# Mutating a minibinder against a Pseudomonas DUF4145 domain-containing protein

Target, the DUF4145 domain-containing protein: MFDPEDIDPDYISFLWSVYHCRQSPSAEEYLDFARQDLTDGNTPRHLINALSNAKRALHMRMEDVCLGFGAVSLKRLRNFHALSEYLKKCGLPSLSVLEKLNKARNDTEHDFTVPEQEMVEIYIDVAHLFLSATDRWSGRHPCDIEIDHKNEAGDRWLREVNFHWRKGSVTLKINGKDSQRYEYPHSVTYTNKDPEFFKWVTFATKHSI

Starting binder: MDLEEFIEIYKEGTKALDRAIKFFKKKLEKNTSNPSFNKLMIEELEEFWKELLEQMKNVIEKDEK

This is the structural model for those sequences.
């Protein structure tokens, strides 16, 4: 078995697939709406609308990134916590701060209260940081890792890693000195039900820039 | 994303996180309800900051080639 920790990141290259993921309004536009709401005023209506728009921006980006990194569908990612846990498995910045900030709005002492303006501003700022941290995967994803073996890597070596994001899988292409050997498969596939899938996704999110 | 753009995001992030941490520290000083929640939020914001610093380090290392 090949492990991402065995790969020298100085000897790899990424191939990227590009797609158009611009929705109207986009996550960035919803965040701008939230800022406009606070500029327009700080009445209860402005604060409620600002927080709602900021939450929508965040939720849209979380869904897009999860789908982009192999979630396949959102059927099992129907709430903030589930999305955040999937992102964490992908090696992306932790969202537990945003999850807890959501709960702060619904403080058990004041359920359904108008959110504090400073709390809304903090939410917007943290959401902005998340959008900024994930911007490099807006509209494109790494799809292949090619490994350059300048010296012989032994009897078997990893040649490529292919991500099939829409299928939620990753395939390892393995070469050997004797390609007719039955005990060593020429490819191995992991799905998003396998921990190995997320190890390779984490390697990609860490090294694809 | 080029280095100049990333540095600007980092600077904005520093200001935003500092503001957020100060907000929860003030709530702790006021002895408001949920002191354990306020402490947890400070810890979570500091961890998020640490993750952003790691991303900046990685970008700088790749830019140096």
């Amino acid at each position: 078995m090949f492990d991402p920790e065995d790969i020298d990141p100085d000897y790899i290259s990424f191939l990227w697939s590009v797609y158009h993921c611009r929705q109207s309004p986009s996550a960035e536009e919803y965040l701008d709406f939230a800022r406009q709401d606070l500029t327009d005023g700080n009445t209860p209506r402005h604060l409620i609308n600002a927080l709602s728009n900021a939450k929508r921006a965040l939720h849209m980006r979380m869904e897009d990134v999860c789908l982009g990194f192999g979630a396949v569908s959102l059927k099992r990612l129907r709430n903030f916590h589930a999305l955040s846990e999937y992102l964490k498995k992908c090696g992306l910045p932790s969202l537990s701060v945003l999850e807890k900030l959501n709960k702060a709005r619904n403080d058990t002492e004041h359920d359904f209260t108008v959110p504090e303006q400073e709390m809304v501003e903090i939410y917007i700022d943290v959401a902005h940081l998340f959008l900024s941290a994930t911007d490099r995967w807006s509209g494109r994803h790494p799809c292949d890792i090619e490994i350059d073996h300048k010296n012989e890597a032994g009897d078997r070596w990893l040649r490529e890693v292919n991500f099939h994001w829409r299928k939620g899988s990753v395939t390892l292409k393995i070469n050997g000195k004797d390609s007719q050997r039955y005990e060593y498969p020429h490819s191995v596939t992991y799905t998003n039900k396998d921990p190995e899938f997320f190890k390779w996704v984490t390697f990609a999110t860490k090294h694809s820039i | 994303m080029d280095l100049e753009e990333f540095i600007e995001i980092y600077k904005e992030g520093t200001k935003a996180l500092d503001r957020a941490i100060k907000f929860f520290k003030k709530k702790l000083e006021k002895n408001t309800s949920n002191p354990s929640f306020n402490k947890l939020m400070i810890e979570e914001l500091e961890e998020f900051w640490k993750e952003l610093l790691e991303q900046m380090k990685n970008v700088i290392e790749k830019d140096e080639k």

Every structure and binding outcome here comes from computation, and nothing was measured.

## Helix 2 and its neighbors

Round 1 makes M41→Q + E51→M in the binder. M41 packs against target V97 and L101, while E51 lies against target P93 and S94 and hydrogen-bonds to the S94 backbone. Predicted binding is reduced, and the starting design remains the parent. The variant cannot be placed reliably. Losing either a hydrophobic contact or a hydrogen bond could be responsible.

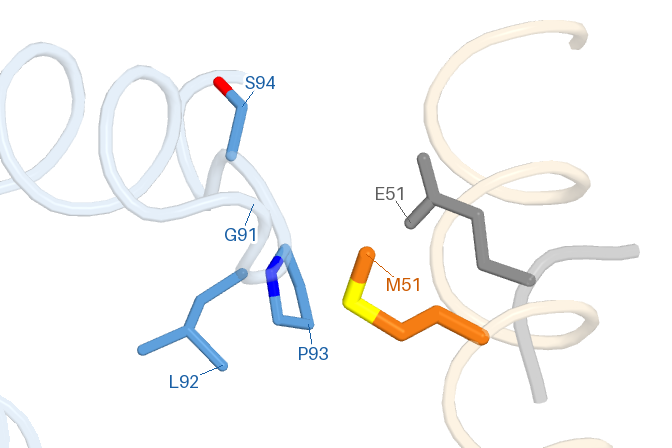
E51→M near target P93 and S94, with the old side chain gray, the new one orange and target residues blue. Throughout, dashed lines are the polar contacts of just the one model drawn; some don't hold up in repeat predictions, and the text doesn't count them.

Round 2 tests F48→I, replacing a ring that rests on target P93, V126 and L129. The computed verdict is unfavorable. No dependable binding mode emerges, perhaps because the smaller, branched isoleucine cannot span this hydrophobic patch.

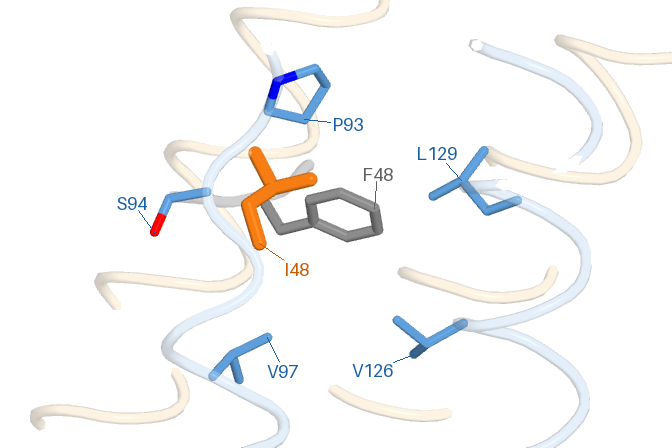
F48→I with target P93, V126 and L129.

Round 3 combines E44→L + L52→Q. E44 hydrogen-bonds to target S96 and packs against V97 and K100, while L52 grazes target L129 and A133. The variant should come out far behind the parent. Its placement is uncertain. Leucine cannot keep the hydrogen bond, and glutamine brings polarity to a nonpolar surface, so either may contribute.

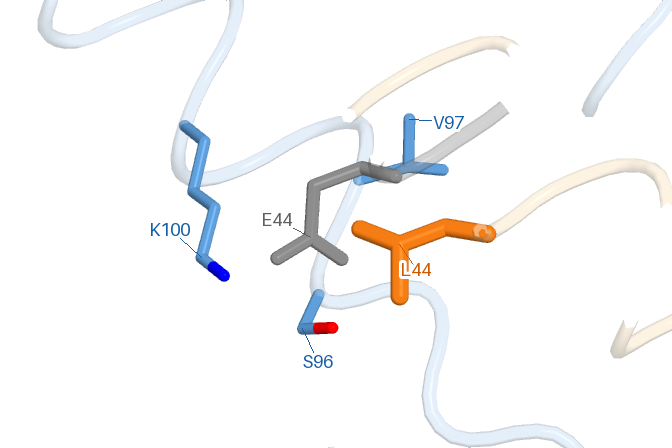
E44→L with target S96, V97 and K100.

Round 4 makes F24→V + L40→V, where the old residues contact target M119 and K100, respectively. The modeled complex is essentially unaffected, and the parent stays. V24 only brushes target L101, and V40 brushes K100. Packing rearranges elsewhere, with binder W49 reaching target L129 as binder L17 and F48 leave it, which may offset the smaller side chains.

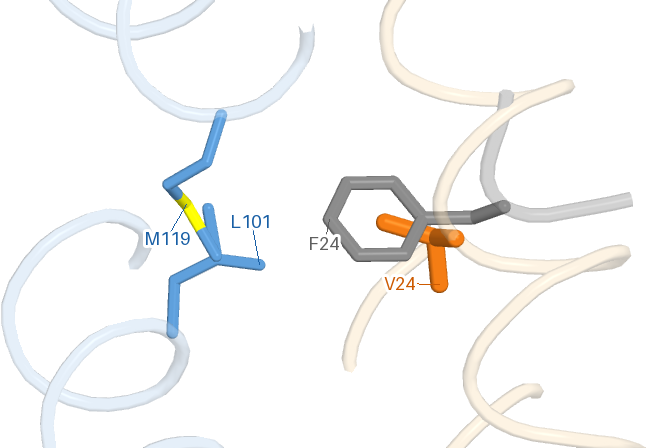
F24→V with target L101 and M119.

## Helix 1 and the target's acidic patch

Round 5 tests F23→K. The phenylalanine packs against target E118, M119 and I122. The prediction is a probable improvement, and this variant becomes the parent. K23 lies along target E118, E121 and I122 and forms a salt bridge with D125. Lysine likely suits this surface because its hydrocarbon stem can pack while its charged tip meets an acid.

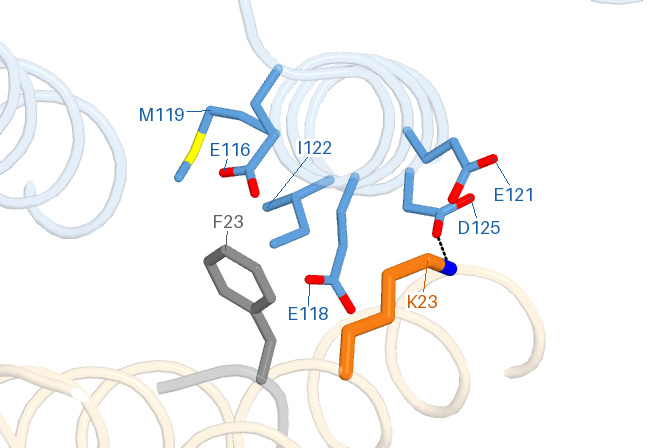
F23→K with target E118, M119, E121, I122 and D125.

Round 6 makes K23→L, replacing the lysine that pairs with target D125. Predicted binding falls, so K23 stays. Leucine contacts only target M119. Both hydrophobic residues trail lysine here, which suggests that the positive charge matters.

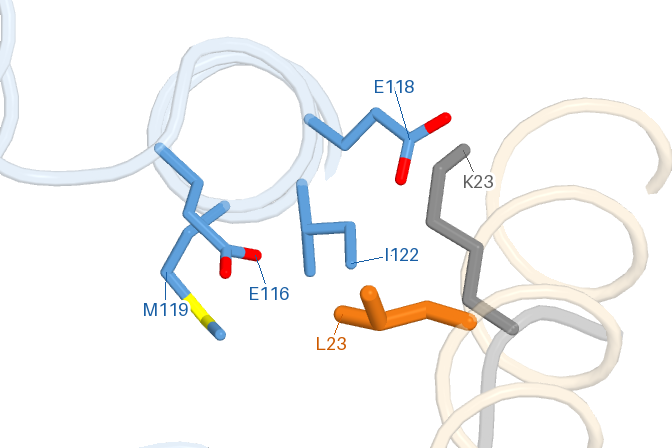
K23→L with target E118, M119 and I122, the old binder superimposed on the new pose.

## The binder's C-terminal end

Round 7 combines Q55→M + K62→A. Q55 grazes target R136, while K62 packs against target I209 and hydrogen-bonds to the H207 backbone. The computed call is favorable, and both mutations carry forward. The binder shifts, M55 settles against target P93 and A133, and A62 keeps the I209 contact. Added hydrophobic packing is a plausible cause, though neither mutation is tested alone.

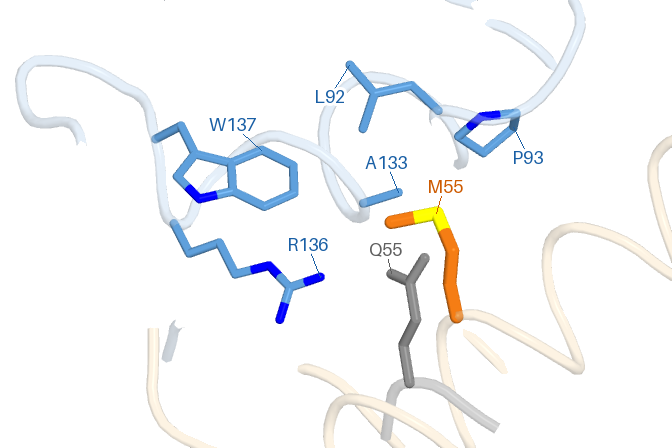
Q55→M with target P93, A133 and R136.

Round 8 tests K65→R. This terminal lysine touches target P9 and hydrogen-bonds to its backbone. The variant is expected to come out ahead and becomes the parent. R65 packs against target P9 and D10 and forms a salt bridge with D10. Arginine's longer reach and broad charged group probably allow the pairing.

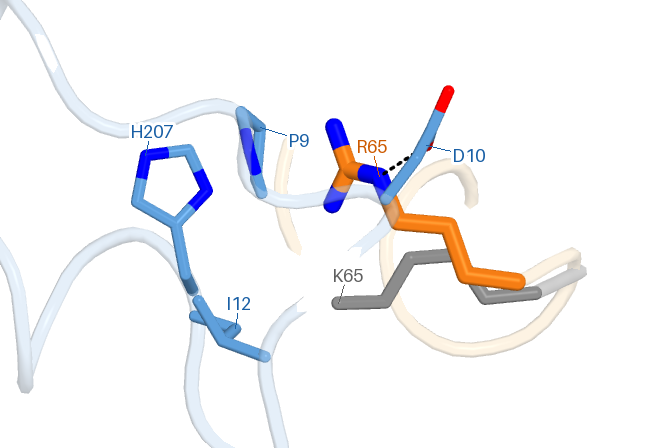
K65→R with target P9 and D10.

Round 9 makes V59→K at a position that only skims target R136 and I209. The modeled complex is destabilized, and V59 stays. Lysine skims the same residues, while binder D63 loses contact with target I209. A positive charge near target R136 may be unwelcome.

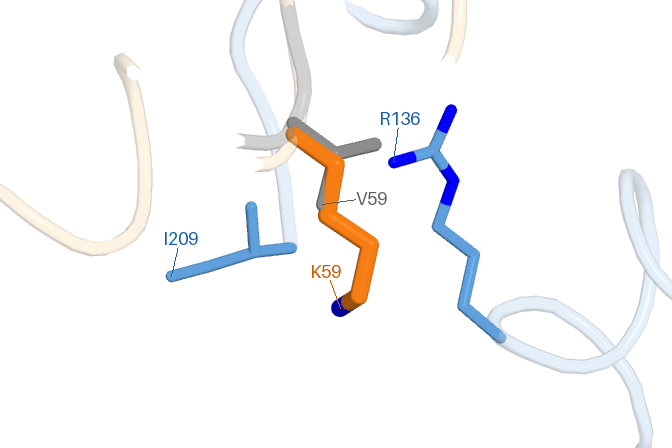
V59→K with target R136 and I209.

## The middle of the two helices

Round 10 combines A16→D + L40→I. A16 sits against target D125, and L40 against target K100. The prediction is a probable impairment, so neither is kept. I40 preserves its contact, but D16 puts a negative charge beside target D125. Repulsion is the likelier explanation, although the pair is not separated.

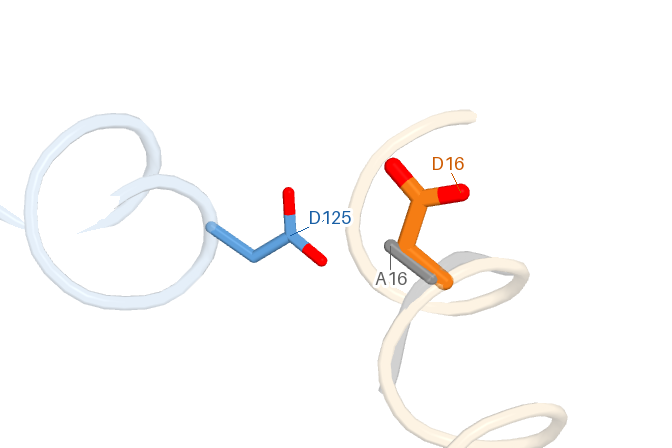
A16→D beside target D125.

Round 11 tests M41→E, replacing the methionine on target L101. Predicted binding drops sharply, and M41 stays. The variant has no trustworthy placement. Burying a charge against leucine is probably costly, and the glutamine in round 1 also fits a preference for a nonpolar side chain.

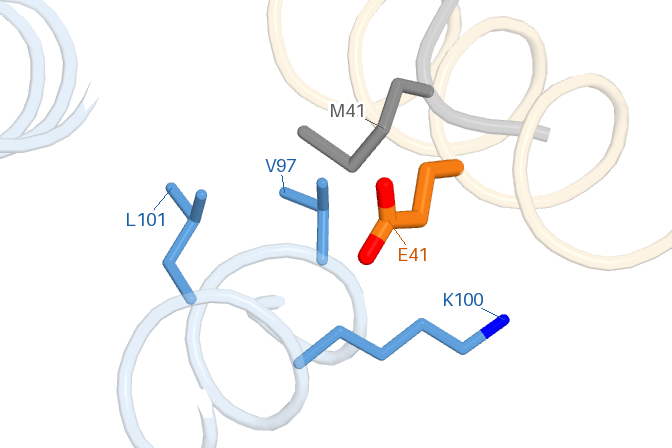
M41→E with target V97, K100 and L101.

## Around target S132

Round 12 makes F6→Y + N58→R. F6 lightly touches target S132, and N58 packs against target K206. The computed verdict is unfavorable, and the parent stands. Y6 grazes target S132 and R136, while R58 keeps the K206 contact and hydrogen-bonds to the target's G91 backbone. The contacts do not clearly explain the loss.

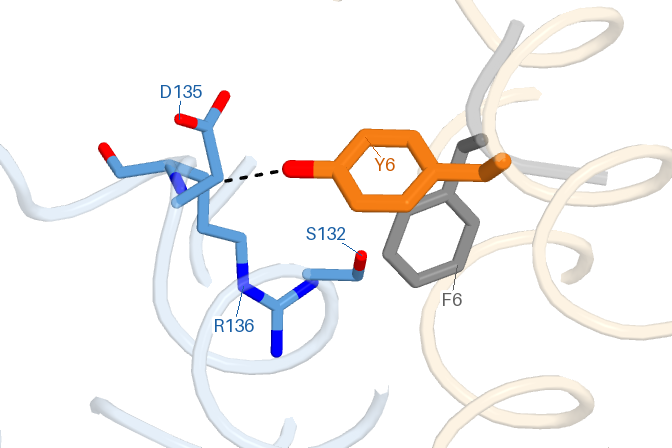
F6→Y with target S132 and R136.

Round 13 combines M1→H + I9→L. M1 packs against target D135, and I9 brushes target H128, L129 and S132. The variant should fall behind the parent and is set aside. L9 makes the same light contacts, whereas H1 leaves target D135 and merely grazes R140. The lost packing may be responsible.

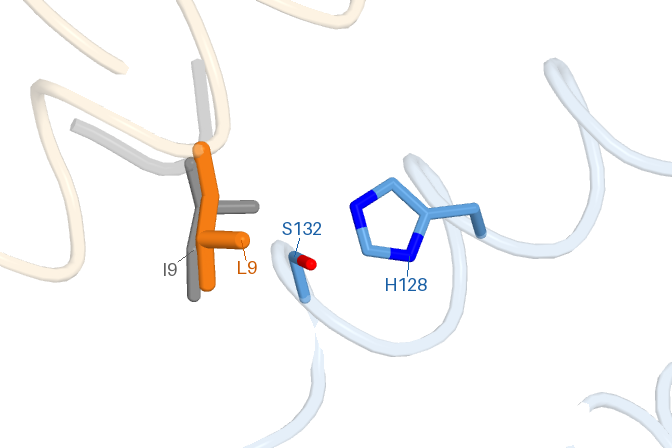
I9→L with target H128 and S132.

Round 14 makes Y10→H + L52→M. Y10 contacts target A133, and L52 contacts target P93 and L129. The modeled complex is stabilized, and both mutations join the parent. H10 fits against target L129, S132 and A133 and hydrogen-bonds to S132, while M52 keeps leucine's partners. The new bond may outweigh packing lost elsewhere, including that of binder F48 and E51 on target P93, but the credit belongs to the pair.

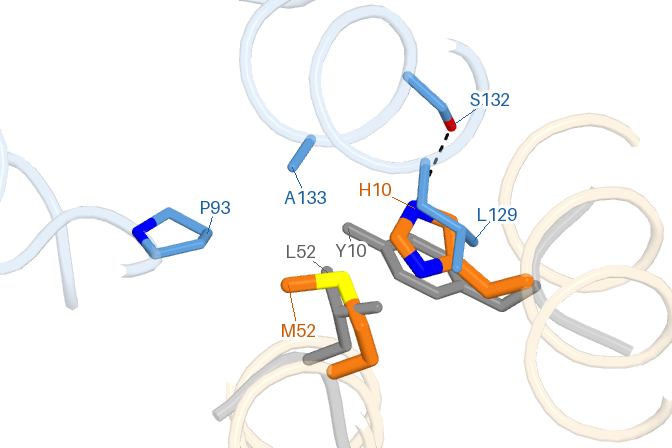
Y10→H + L52→M with target P93, L129, S132 and A133.

## The edges and the core

Round 15 tests K27→R, where lysine forms a salt bridge with target E118. The prediction is a probable impairment, so K27 stays. R27 pairs with both target E116 and E118, but the binder shifts and its M1 leaves target S132 and D135 for R136. An extra salt bridge may not repay disruption at the other end of the helix.

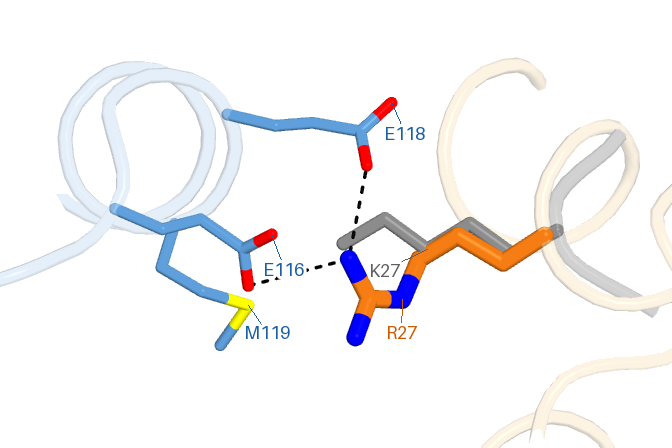
K27→R with target E116 and E118, the old binder superimposed on the new pose.

Round 16 makes D63→H at a contact with target I209. Predicted binding is about the same, and D63 is retained. Histidine makes the same contact, suggesting that this position does not need a charge.

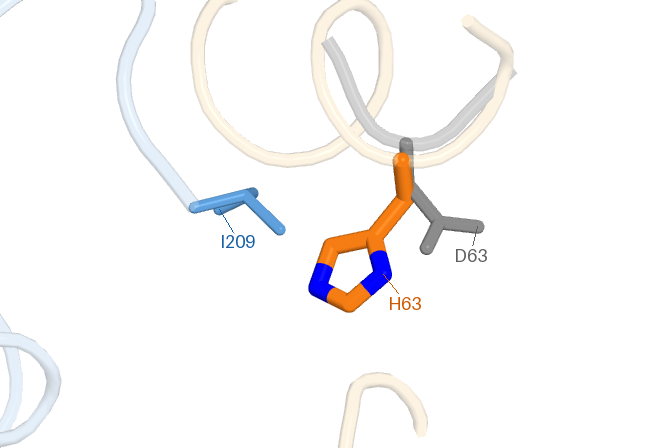
D63→H beside target I209.

Round 17 tests F48→Y. The ring now rests on target V97, V126 and L129. The computed call is neutral, and F48 stays. Tyrosine keeps those contacts, adds target S94 and L95, and hydrogen-bonds to the backbone of target V126 and F130. Those bonds may only repay the cost of burying a hydroxyl. Together with round 2, this points to the aromatic ring as the useful feature.

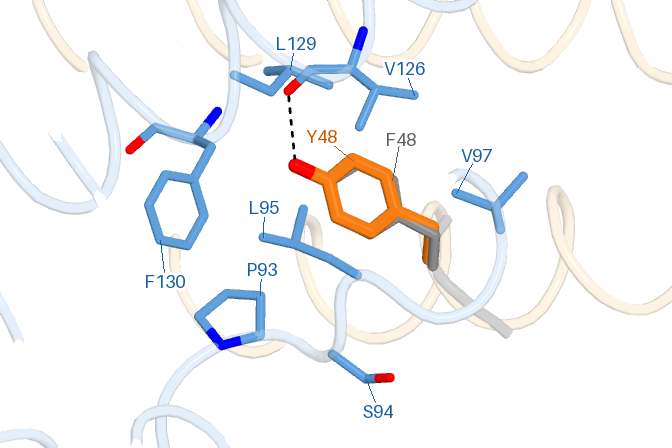
F48→Y with target S94, L95, V97, V126, L129 and F130.

Round 18 combines I9→E + K27→R. I9 packs against target H128, and K27 pairs with target E118. The variant is expected to land far behind the parent, and neither mutation is kept. E9 only grazes target S132, R27 pairs with target E116 instead, and binder M1 loses its S132 contact and D135 hydrogen bond. Since K27→R alone costs less, glutamate probably adds harm by giving up hydrophobic packing.

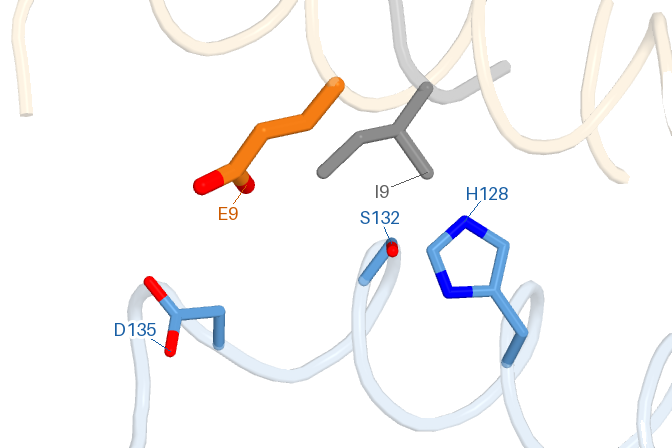
I9→E with target H128, S132 and D135.

## What the target wants from a binder

The best design comes from round 14 and is predicted to bind far better than the start. It carries Y10→H + F23→K + L52→M + Q55→M + K62→A + K65→R.

Final binder: MDLEEFIEIHKEGTKALDRAIKKFKKKLEKNTSNPSFNKLMIEELEEFWKEMLEMMKNVIEADER

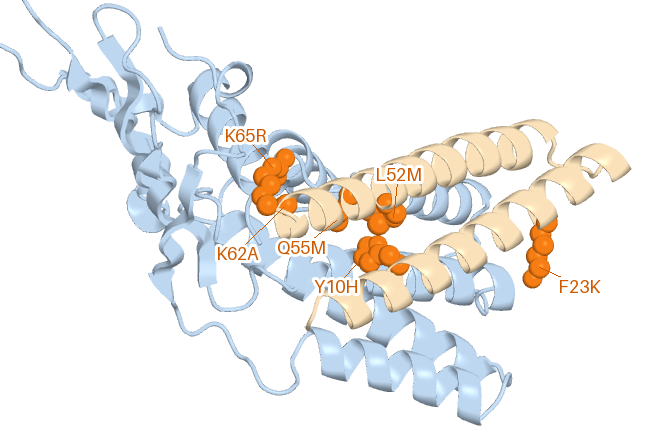
The whole final complex, with the target pale blue, the binder pale orange and side chains that differ from the start as orange spheres.

The predictions favor a hydrophobic core on helix 2, with methionine at 41 against target L101 and an aromatic ring at 48 against target V97, V126 and L129. Binder M52 and M55 extend this packing over target P93, though each arrived with another mutation. Polar contacts flank the core: binder E44 bonds to target S96 and K100, and binder H10 to target S132.

At the edges, the models favor arginine at 65 for target D10 and lysine at 23 and 27 near the target's acidic patch, although the K23 salt bridge is not evident in the final complex. Position 63 accepts either aspartate or histidine.

The predictions argue against a charge at 41, isoleucine at 48, lysine at 59 and arginine at 27. With less certainty, since these come from paired mutations, they also discourage acids at 9 and 16 and leucine at 44. Extra contacts alone do not guarantee better predicted binding.